# Fitting an antibody to a plasmid stabilization protein

How can a binder cover exposed hydrophobic side chains while accommodating the charged and polar groups beside them? That is the problem at this site of strands and loops on the target, a plasmid stabilization system protein from Cyanobacteriota.

Target sequence: MTKRIIITPKASQDIDDHFMYISSINQNAALRFFDAVRETLANLARMSEIGSLYPINNVHLEKLRRWSVKGFEKYLIFYLSFEDRILIVRILHSARDIERILKEE

Starting antibody Fv: VH: EVQLVQSGAEVKKPGESLKISCKGSGYTFAKFSIGWVRQMPGKGLEWMGIINLIYSNIRYSPSFQGQVTISADKSITTAYLQWSSLKASDTAMYYCARTMKGHPFPILALWGQGTLVTVSS VL: DIVMTQTPLSSPVTLGQPASISCRSSQSVVLSTGIILLSWLQQRPGQPPRLLIYEASLRASGVPDRFSGSGAGTDFTLKISRVEAEDVGVYYCMQTAKIPFTFGGGTKVEIK

Predicted starting complex, target first:
């Protein structure tokens, strides 16, 4: 069963920020990135358990999972899986201090 | 059937140690968290702490930090609450509770039957 | 710590009539993700607590539809549309938005 996709405001801002950065370098790549995000999220909604558990010392993220954007492997989707929905917490570049950023969620 | 079964009632004297148990059955024990809740006679509920069995990490209420020890043994699907030196004020009903299936946040959904601890001289 | 304040402390109700229980938190129990970590528990006489409502408004499995929860931010309400004899007990709100997790003081529902 395909789960609903809930994108947090921060995750939505992450997508916009990544699009703008990539667009400043290559506008066609930015369009491909946006499409890849949509496709990857749709796949996660169908198979929400495929992301690996990502340990973070935050009581609300103890079941957090991580999955790469297809074709943009350094862009990581952090999400939580419910019975009926997936919650997209953040979408972060692998070069960032991910652990510090997620602890603050 | 999915359940938490707690150890039986205890009558103790001040200064004695005690370890009470909470055995989970009918589900995958290591995928959940177990919280402990105190209810003093005639009073409301107080959260004592929680153990996450995925990572085996423990979080205590500041009111109970250093007063009790929370632990678990995954091989026998059992969580524990332990005192090294009981006080008369520890007289209470103690509940264990498991987090909700299919929900990523800590919501205490499945409750044990309780263990009555009486501490008197 | 987030203080949870319940009113009334006692709610005597005639069988078949509605009951309404209020819970107020000293801080928001809504996470930045939008999830409301406010639960309602029922404790019948001599029994352990039972989860009724989670995320402020969602009924737990097996909970009758006469129980409903509502609210946002810091103000929450549990309603029983038609009180039955089996509804006698103490009702608690609970937040798990911030460590330490905290309960309201409880509301005793009884038949008059």
């Amino acid at each position: 069963m395909t789960k609903r996709i809930i994108i947090t405001p921060k995750a939505s801002q992450d997508i916009d920020d990544h699009f703008m950065y990539i667009s400043s370098i290559n506008q066609n790549a930015a369009l491909r990135f946006f499409d890849a995000v949509r496709e990857t999220l749709a796949n996660l909604a169908r198979m929400s358990e495929i992301g690996s558990l990502y340990p973070i010392n935050n009581v609300h993220l103890e079941k957090l999972r991580r999955w790469s954007v297809k074709g943009f492997e350094k862009y990581l989707i952090f999400y939580l899986s419910f019975e009926d929905r997936i919650l997209i917490v953040r979408i972060l570049h692998s070069a960032r201090d991910i652990e510090r950023i997620l602890k603050e969620e | 059937e999915v359940q938490l079964v707690q150890s039986g009632a205890e009558v103790k004297k001040p200064g004695e140690s005690l370890k009470i148990s909470c055995k989970g059955s009918g589900y995958t024990f290591a995928k959940f968290s177990i919280g402990w809740v105190r209810q003093m006679p005639g009073k409301g509920l107080e959260w004592m702490g929680i153990i996450n069995l995925i990572y085996s990490n423990i979080r205590y209420s500041p009111s109970f930090q250093g007063q009790v020890t929370i632990s678990a043994d995954k091989s026998i699907t059992t969580a524990y609450l332990q005192w090294s030196s009981l006080k008369a004020s520890d007289t209470a009903m103690y509940y264990c509770a498991r987090t909700m299936k299919g929900h990523p946040f800590p919501i205490l959904a499945l409750w044990g039957q309780g263990t009555l601890v009486t501490v008197s001289s | 710590d987030i203080v949870m304040t319940q009113t009334p402390l006692s709610s005597p109700v005639t069988l078949g009539q509605p009951a309404s229980i209020s819970c107020r938190s000293s801080q928001s129990v809504v996470l930045s993700t939008g999830i409301i970590l406010l639960s309602w528990l029922q404790q019948r006489p001599g029994q352990p607590p039972r989860l009724l409502i989670y995320e402020a408004s969602l009924r737990a499995s097996g909970v009758p539809d006469r129980f409903s929860g509502s609210g946002a931010g810091t103000d929450f309400t549990l309603k029983i549309s038609r009180v039955e004899a089996e509804d006698v007990g103490v009702y608690y709100c609970m937040q798990t938005a911030k460590i330490p997790f905290t309960f309201g003081g409880g509301t005793k529902v009884e038949i008059k």

All structures and outcomes here come from computation, with nothing measured experimentally. Numbering is sequential along each chain, not by an antibody scheme. Each step modifies the current lead, the best design so far.

## Step 1: heavy-chain p.Ile54Ala and p.His103Leu

What follows from shortening a CDR-H2 side chain and making a CDR-H3 residue aliphatic?

Result: Computed binding goes down sharply. In the current lead, heavy-chain Ile54 rests against target Lys63, and heavy-chain His103 against target Phe82. The variant cannot be placed reliably, so its contacts are unknown, and neither substitution can be blamed alone.

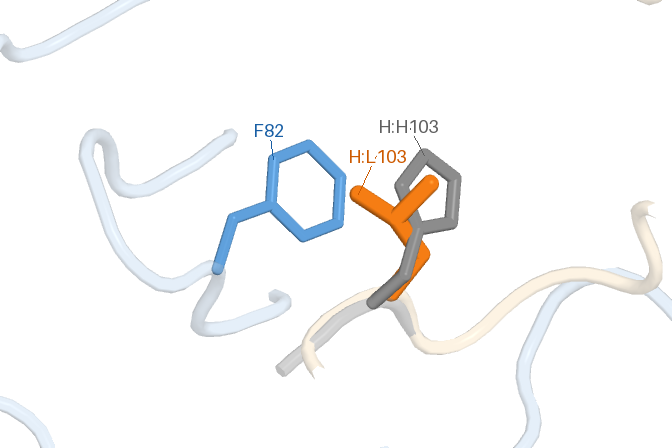
Heavy-chain p.His103Leu beside target Phe82, with the old side chain gray, the new one orange and the target blue. Dashes in these pictures mark polar contacts in a single prediction; only those that persist from model to model count as bonds in the text.

## Step 2: light-chain p.Ser32Pro and p.Ala97Asn

How do a proline in CDR-L1 and an amide in CDR-L3 fare?

Result: The pair is inferior by the score. Light-chain Asn97 makes a backbone hydrogen bond to target His60, which alanine only grazes, but light-chain Pro32 loses serine's faint contact with target Glu105. Proline may constrain the loop unfavorably, though the two effects are not separated.

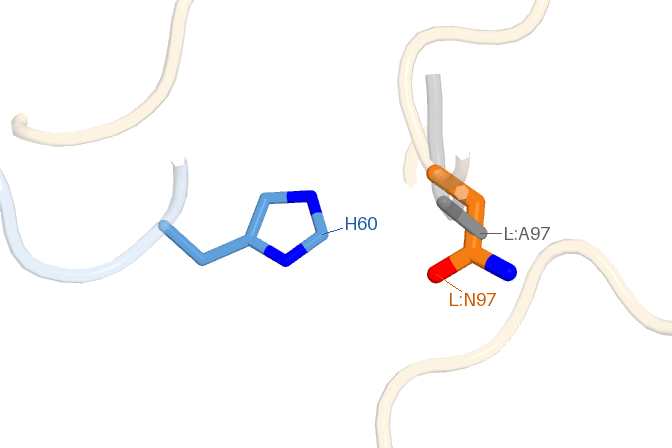
Light-chain p.Ala97Asn with target His60.

## Step 3: heavy-chain p.His103Arg

What does a long, positive side chain do at this CDR-H3 position?

Result: The variant is expected to be a much weaker binder. Histidine lies against target Phe82, whereas arginine yields no dependable model of the complex. A compact ring may suit this aromatic neighbor better than a flexible cation.

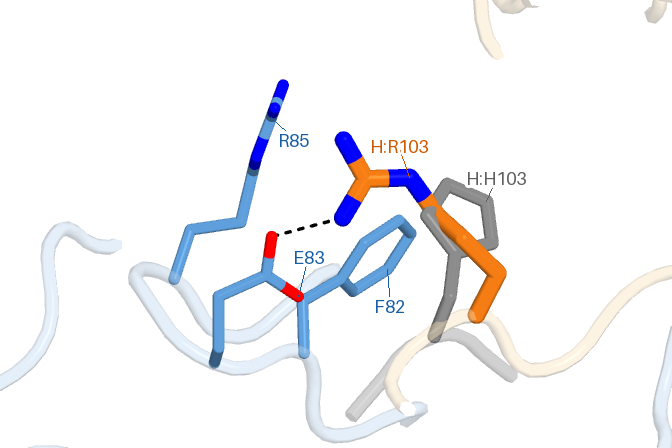
Heavy-chain p.His103Arg with target Phe82, Glu83 and Arg85.

## Step 4: light-chain p.Leu31Gly

What happens when this CDR-L1 side chain is removed?

Result: Removal is predicted to be harmful. Leucine sits against target His60, while glycine makes no lasting contact. Light-chain Ser32 now meets target Glu105, but apparently cannot compensate for the lost cover over the histidine ring.

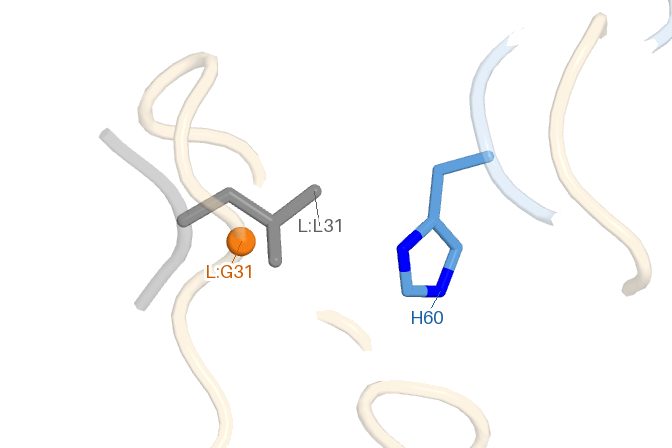
Light-chain p.Leu31Gly with target His60.

## Step 5: light-chain p.Ser32Ile

How does a branched hydrocarbon compare with a small hydroxyl in CDR-L1?

Result: Computed binding goes down. Serine's slight contact with target Glu105 disappears, and light-chain Leu37 loses contact with target His60. Neither isoleucine nor the earlier proline can hydrogen-bond through its side chain, suggesting that a small polar residue suits this acidic neighborhood.

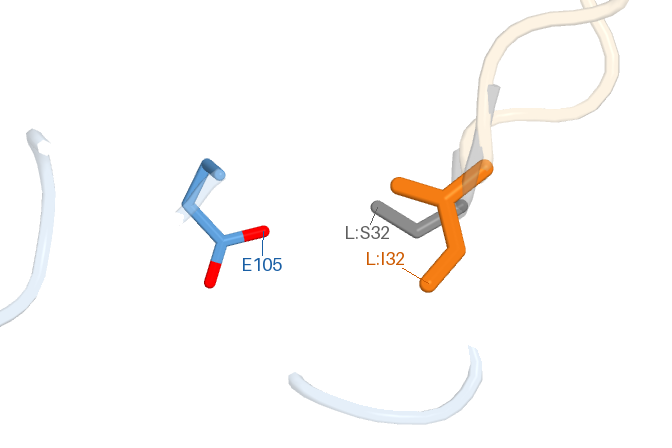
Light-chain p.Ser32Ile with target Glu105.

## Step 6: heavy-chain p.Phe105Arg and light-chain p.Phe101Tyr

What if phenylalanines in CDR-H3 and CDR-L3 both give way to more polar residues?

Result: The design is far inferior by the score. Heavy-chain Phe105 normally nestles among target His60, Leu80 and Phe82, while light-chain Phe101 brushes target Val59. The variant has no trustworthy placement. Burying arginine's charge is a plausible cost, but tyrosine may contribute too.

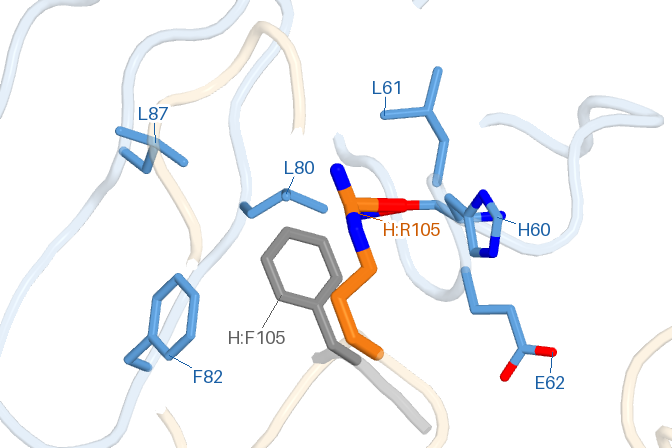
Heavy-chain p.Phe105Arg with target residues including His60, Leu80, Phe82 and Leu87.

## Step 7: heavy-chain p.Asn52Asp

What comes of turning a CDR-H2 amide into an acid?

Result: The substitution is predicted to be helpful and enters the current lead. Asparagine hydrogen-bonds to target Glu62; aspartate stays against it but loses that bond and brings like charges together. Elsewhere, heavy-chain Phe105 gains contact with target Leu87, and light-chain Leu37 leaves target His60. Since neighboring acids usually repel, these contacts do not readily explain the gain.

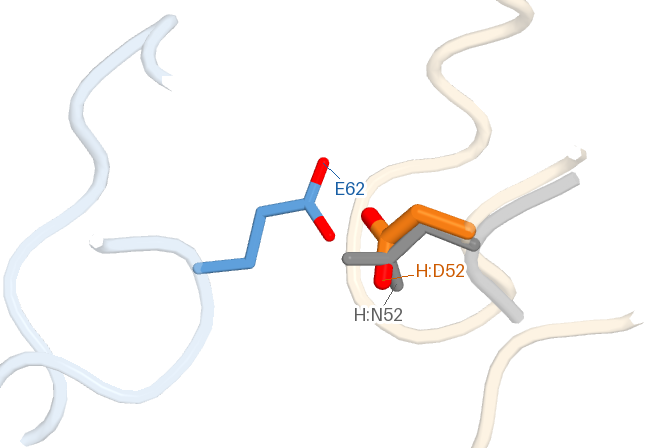
Heavy-chain p.Asn52Asp with target Glu62.

## Step 8: heavy-chain p.Asn57Arg

How does a longer, positive side chain behave in CDR-H2?

Result: Computed binding goes up, and arginine joins heavy-chain Asp52 in the current lead. The old asparagine scarcely reaches target Asn57 and Glu62. Arginine lies along target Asn57 and hydrogen-bonds to the backbone of target Ile56, so reach and hydrogen-bond donation probably both matter. Heavy-chain Pro104 also gains contact with target Ser81.

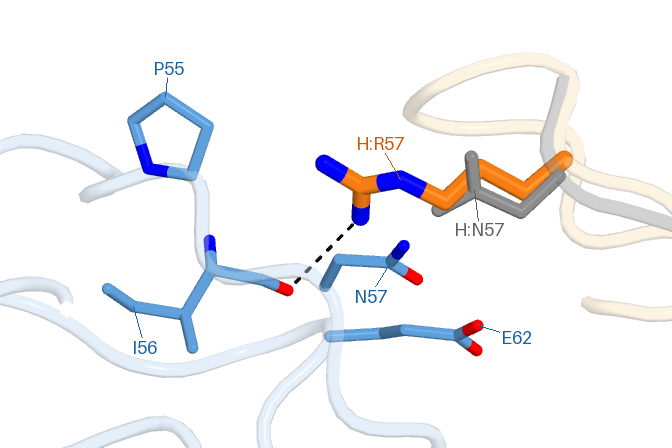
Heavy-chain p.Asn57Arg with target Pro55, Ile56, Asn57 and Glu62.

## Step 9: light-chain p.Phe101Leu

What is the effect of exchanging this CDR-L3 ring for leucine?

Result: The exchange is predicted to be very harmful. The marginal contact with target Val59 vanishes, and the heavy-chain contacts rearrange. Heavy-chain Asp52 and Tyr55 switch from target Glu62 to Lys63, and heavy-chain Lys31 loses its backbone hydrogen bond to that lysine. New salt bridges, from heavy-chain Asp52 to target Lys63 and heavy-chain Arg57 to target Glu62, do not rescue the design. The ring may serve mainly to support the antibody's loops.

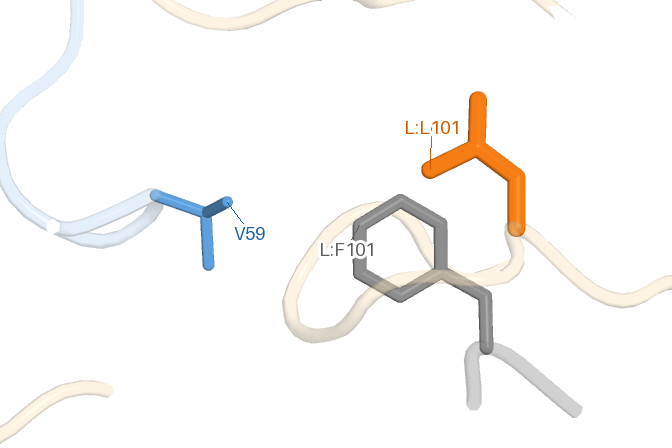
Light-chain p.Phe101Leu with target Val59.

## Step 10: heavy-chain p.Arg59Lys and light-chain p.Ile99Leu

How do conservative substitutions in CDR-H2 and CDR-L3 perform together?

Result: A weaker binder is expected. Heavy-chain Lys59 keeps arginine's hydrogen bond to target Asn57, but loses the salt bridge with target Glu62 and contact with target Val59. Light-chain residue 99 touches that valine either way. Losing arginine's broad guanidinium group is the likelier cause, although it is not tested alone.

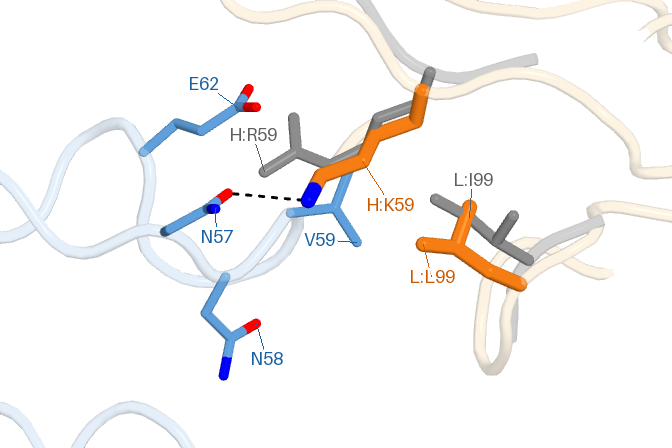
Heavy-chain p.Arg59Lys and light-chain p.Ile99Leu with target Asn57, Asn58, Val59 and Glu62.

## Step 11: light-chain p.Thr96Ser

Does this CDR-L3 methyl group matter?

Result: Its removal is predicted to be harmless, with no clear gain, so the current lead keeps threonine. Both residues hydrogen-bond to target His60 through their backbone, which presumably does not require the methyl.

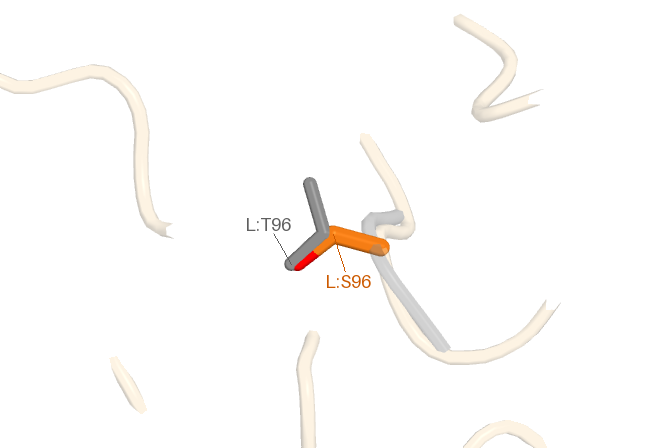
Light-chain p.Thr96Ser, with no target residue near enough to draw.

## Step 12: heavy-chain p.Arg57Ile

What happens when this CDR-H2 position becomes hydrophobic?

Result: Computed binding goes down steeply. Isoleucine holds no stable target contact, giving up arginine's hydrogen bond to target Ile56 and its packing against target Asn57. Together with step 8, this suggests a preference for a long hydrogen-bond donor.

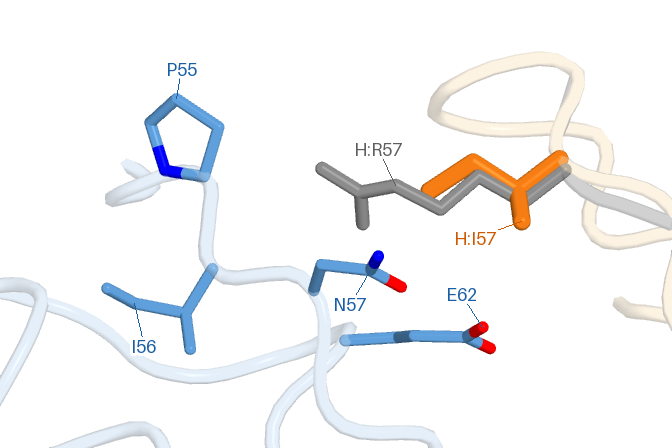
Heavy-chain p.Arg57Ile with target Pro55, Ile56, Asn57 and Glu62.

## Step 13: heavy-chain p.Phe105Leu and light-chain p.Thr33Ile

What does a smaller CDR-H3 side chain do alongside a more hydrophobic one in CDR-L1?

Result: The pair is superior by the score, and both enter the current lead. Heavy-chain Leu105 retains contact with target His60 but gives up target Leu80, Phe82 and Leu87. Light-chain Ile33 keeps threonine's contacts with target Thr8 and Leu87 and adds target Val89. Heavy-chain Pro104 also reaches target Lys63, and light-chain Ala97 gains a backbone hydrogen bond to target His60. Better coverage of the hydrophobic strand may help, but neither substitution can take sole credit.

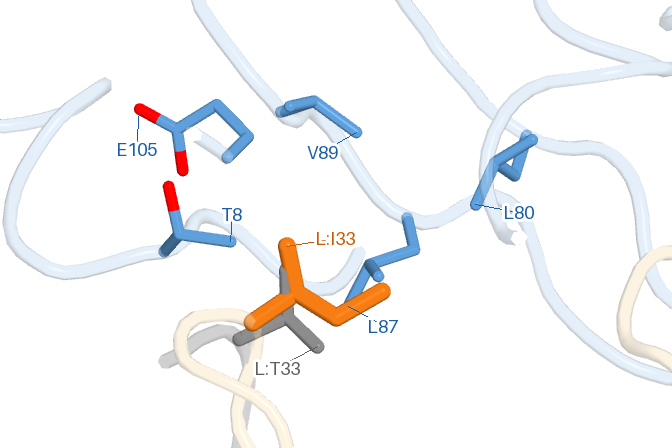
Light-chain p.Thr33Ile with target Thr8, Leu80, Leu87, Val89 and Glu105.

## Step 14: heavy-chain p.His103Gly

How does CDR-H3 respond to glycine here?

Result: The variant is inferior by the score. Histidine's packing against target Phe82 gives way to glancing contacts with target Lys63, Ser81 and Phe82. Heavy-chain Leu105 and Pro106 pick up target Phe82 and Val59, respectively, without making up the difference. As with arginine, losing the ring may be the cost.

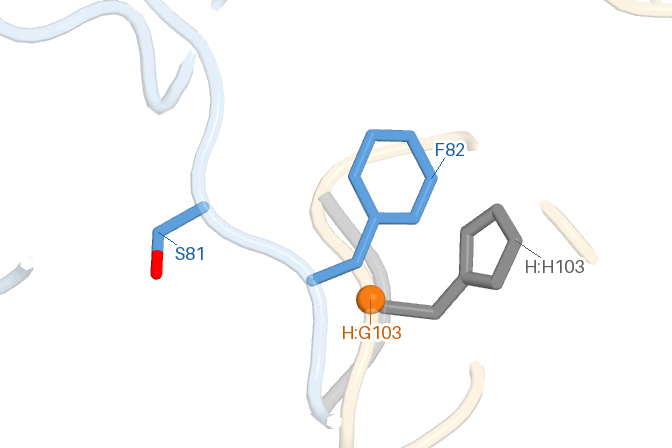
Heavy-chain p.His103Gly with target Ser81 and Phe82.

## Step 15: heavy-chain p.Pro104Met

What if methionine replaces this CDR-H3 proline?

Result: The substitution is predicted to be harmful. Both residues touch target Lys63, Leu80, Ser81 and Phe82, and heavy-chain Leu105 even gains contact with that phenylalanine. The contacts leave the decline unexplained; proline's rigidity may help shape the loop.

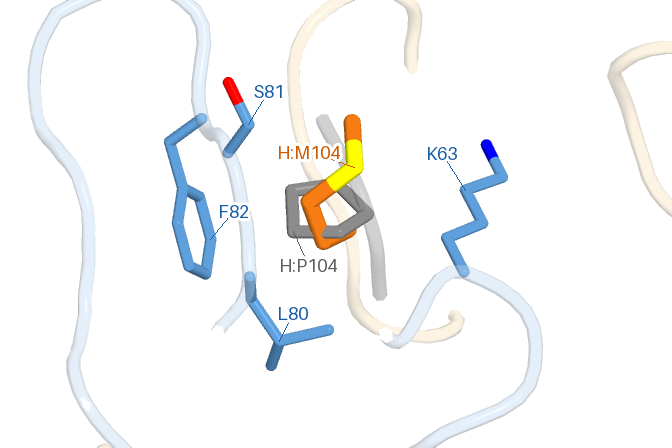
Heavy-chain p.Pro104Met with target Lys63, Leu80, Ser81 and Phe82.

## The resulting design

The best design comes from step 13 and carries heavy-chain p.Asn52Asp, p.Asn57Arg and p.Phe105Leu with light-chain p.Thr33Ile. It is expected to be a much stronger binder than the start, and its interface is modelled with confidence.

Final sequence: VH: EVQLVQSGAEVKKPGESLKISCKGSGYTFAKFSIGWVRQMPGKGLEWMGIIDLIYSRIRYSPSFQGQVTISADKSITTAYLQWSSLKASDTAMYYCARTMKGHPLPILALWGQGTLVTVSS VL: DIVMTQTPLSSPVTLGQPASISCRSSQSVVLSIGIILLSWLQQRPGQPPRLLIYEASLRASGVPDRFSGSGAGTDFTLKISRVEAEDVGVYYCMQTAKIPFTFGGGTKVEIK

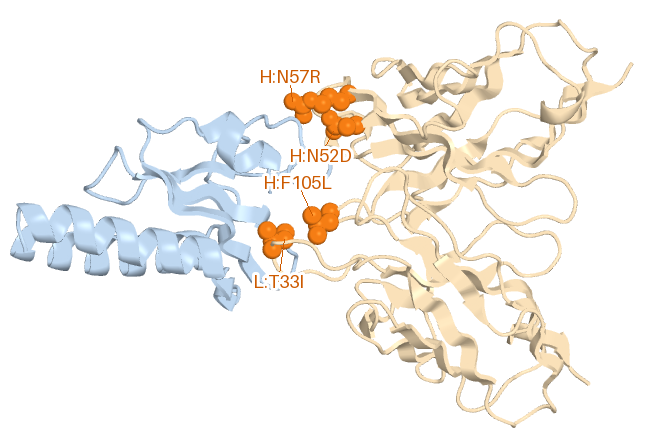
The final complex, with the target pale blue, the binder pale orange and side chains that differ from the start as orange spheres.

## What this target wants from a binder

Along the target loop from Ile56 to Glu62, the predictions favor long hydrogen-bond donors: arginine at heavy-chain 57 and probably at 59. They also prefer aspartate to asparagine at heavy-chain 52, for unclear reasons.

Around target Leu80 and Phe82, they favor the compact rings of heavy-chain His103 and Pro104. Hydrophobic side chains appear to suit target His60 and the strand bearing Leu87 and Val89, as supplied by light-chain Leu31 and the pairing of heavy-chain Leu105 with light-chain Ile33. Small, polar light-chain Ser32 hydrogen-bonds to target Glu105 in the final model, while light-chain 96 accepts threonine or serine.

The predictions argue against stripping packing side chains to glycine, placing isoleucine at heavy-chain 57 or light-chain 32, and possibly introducing charge at heavy-chain 105. They also favor keeping aromatic light-chain Phe101, despite how little of the target it touches.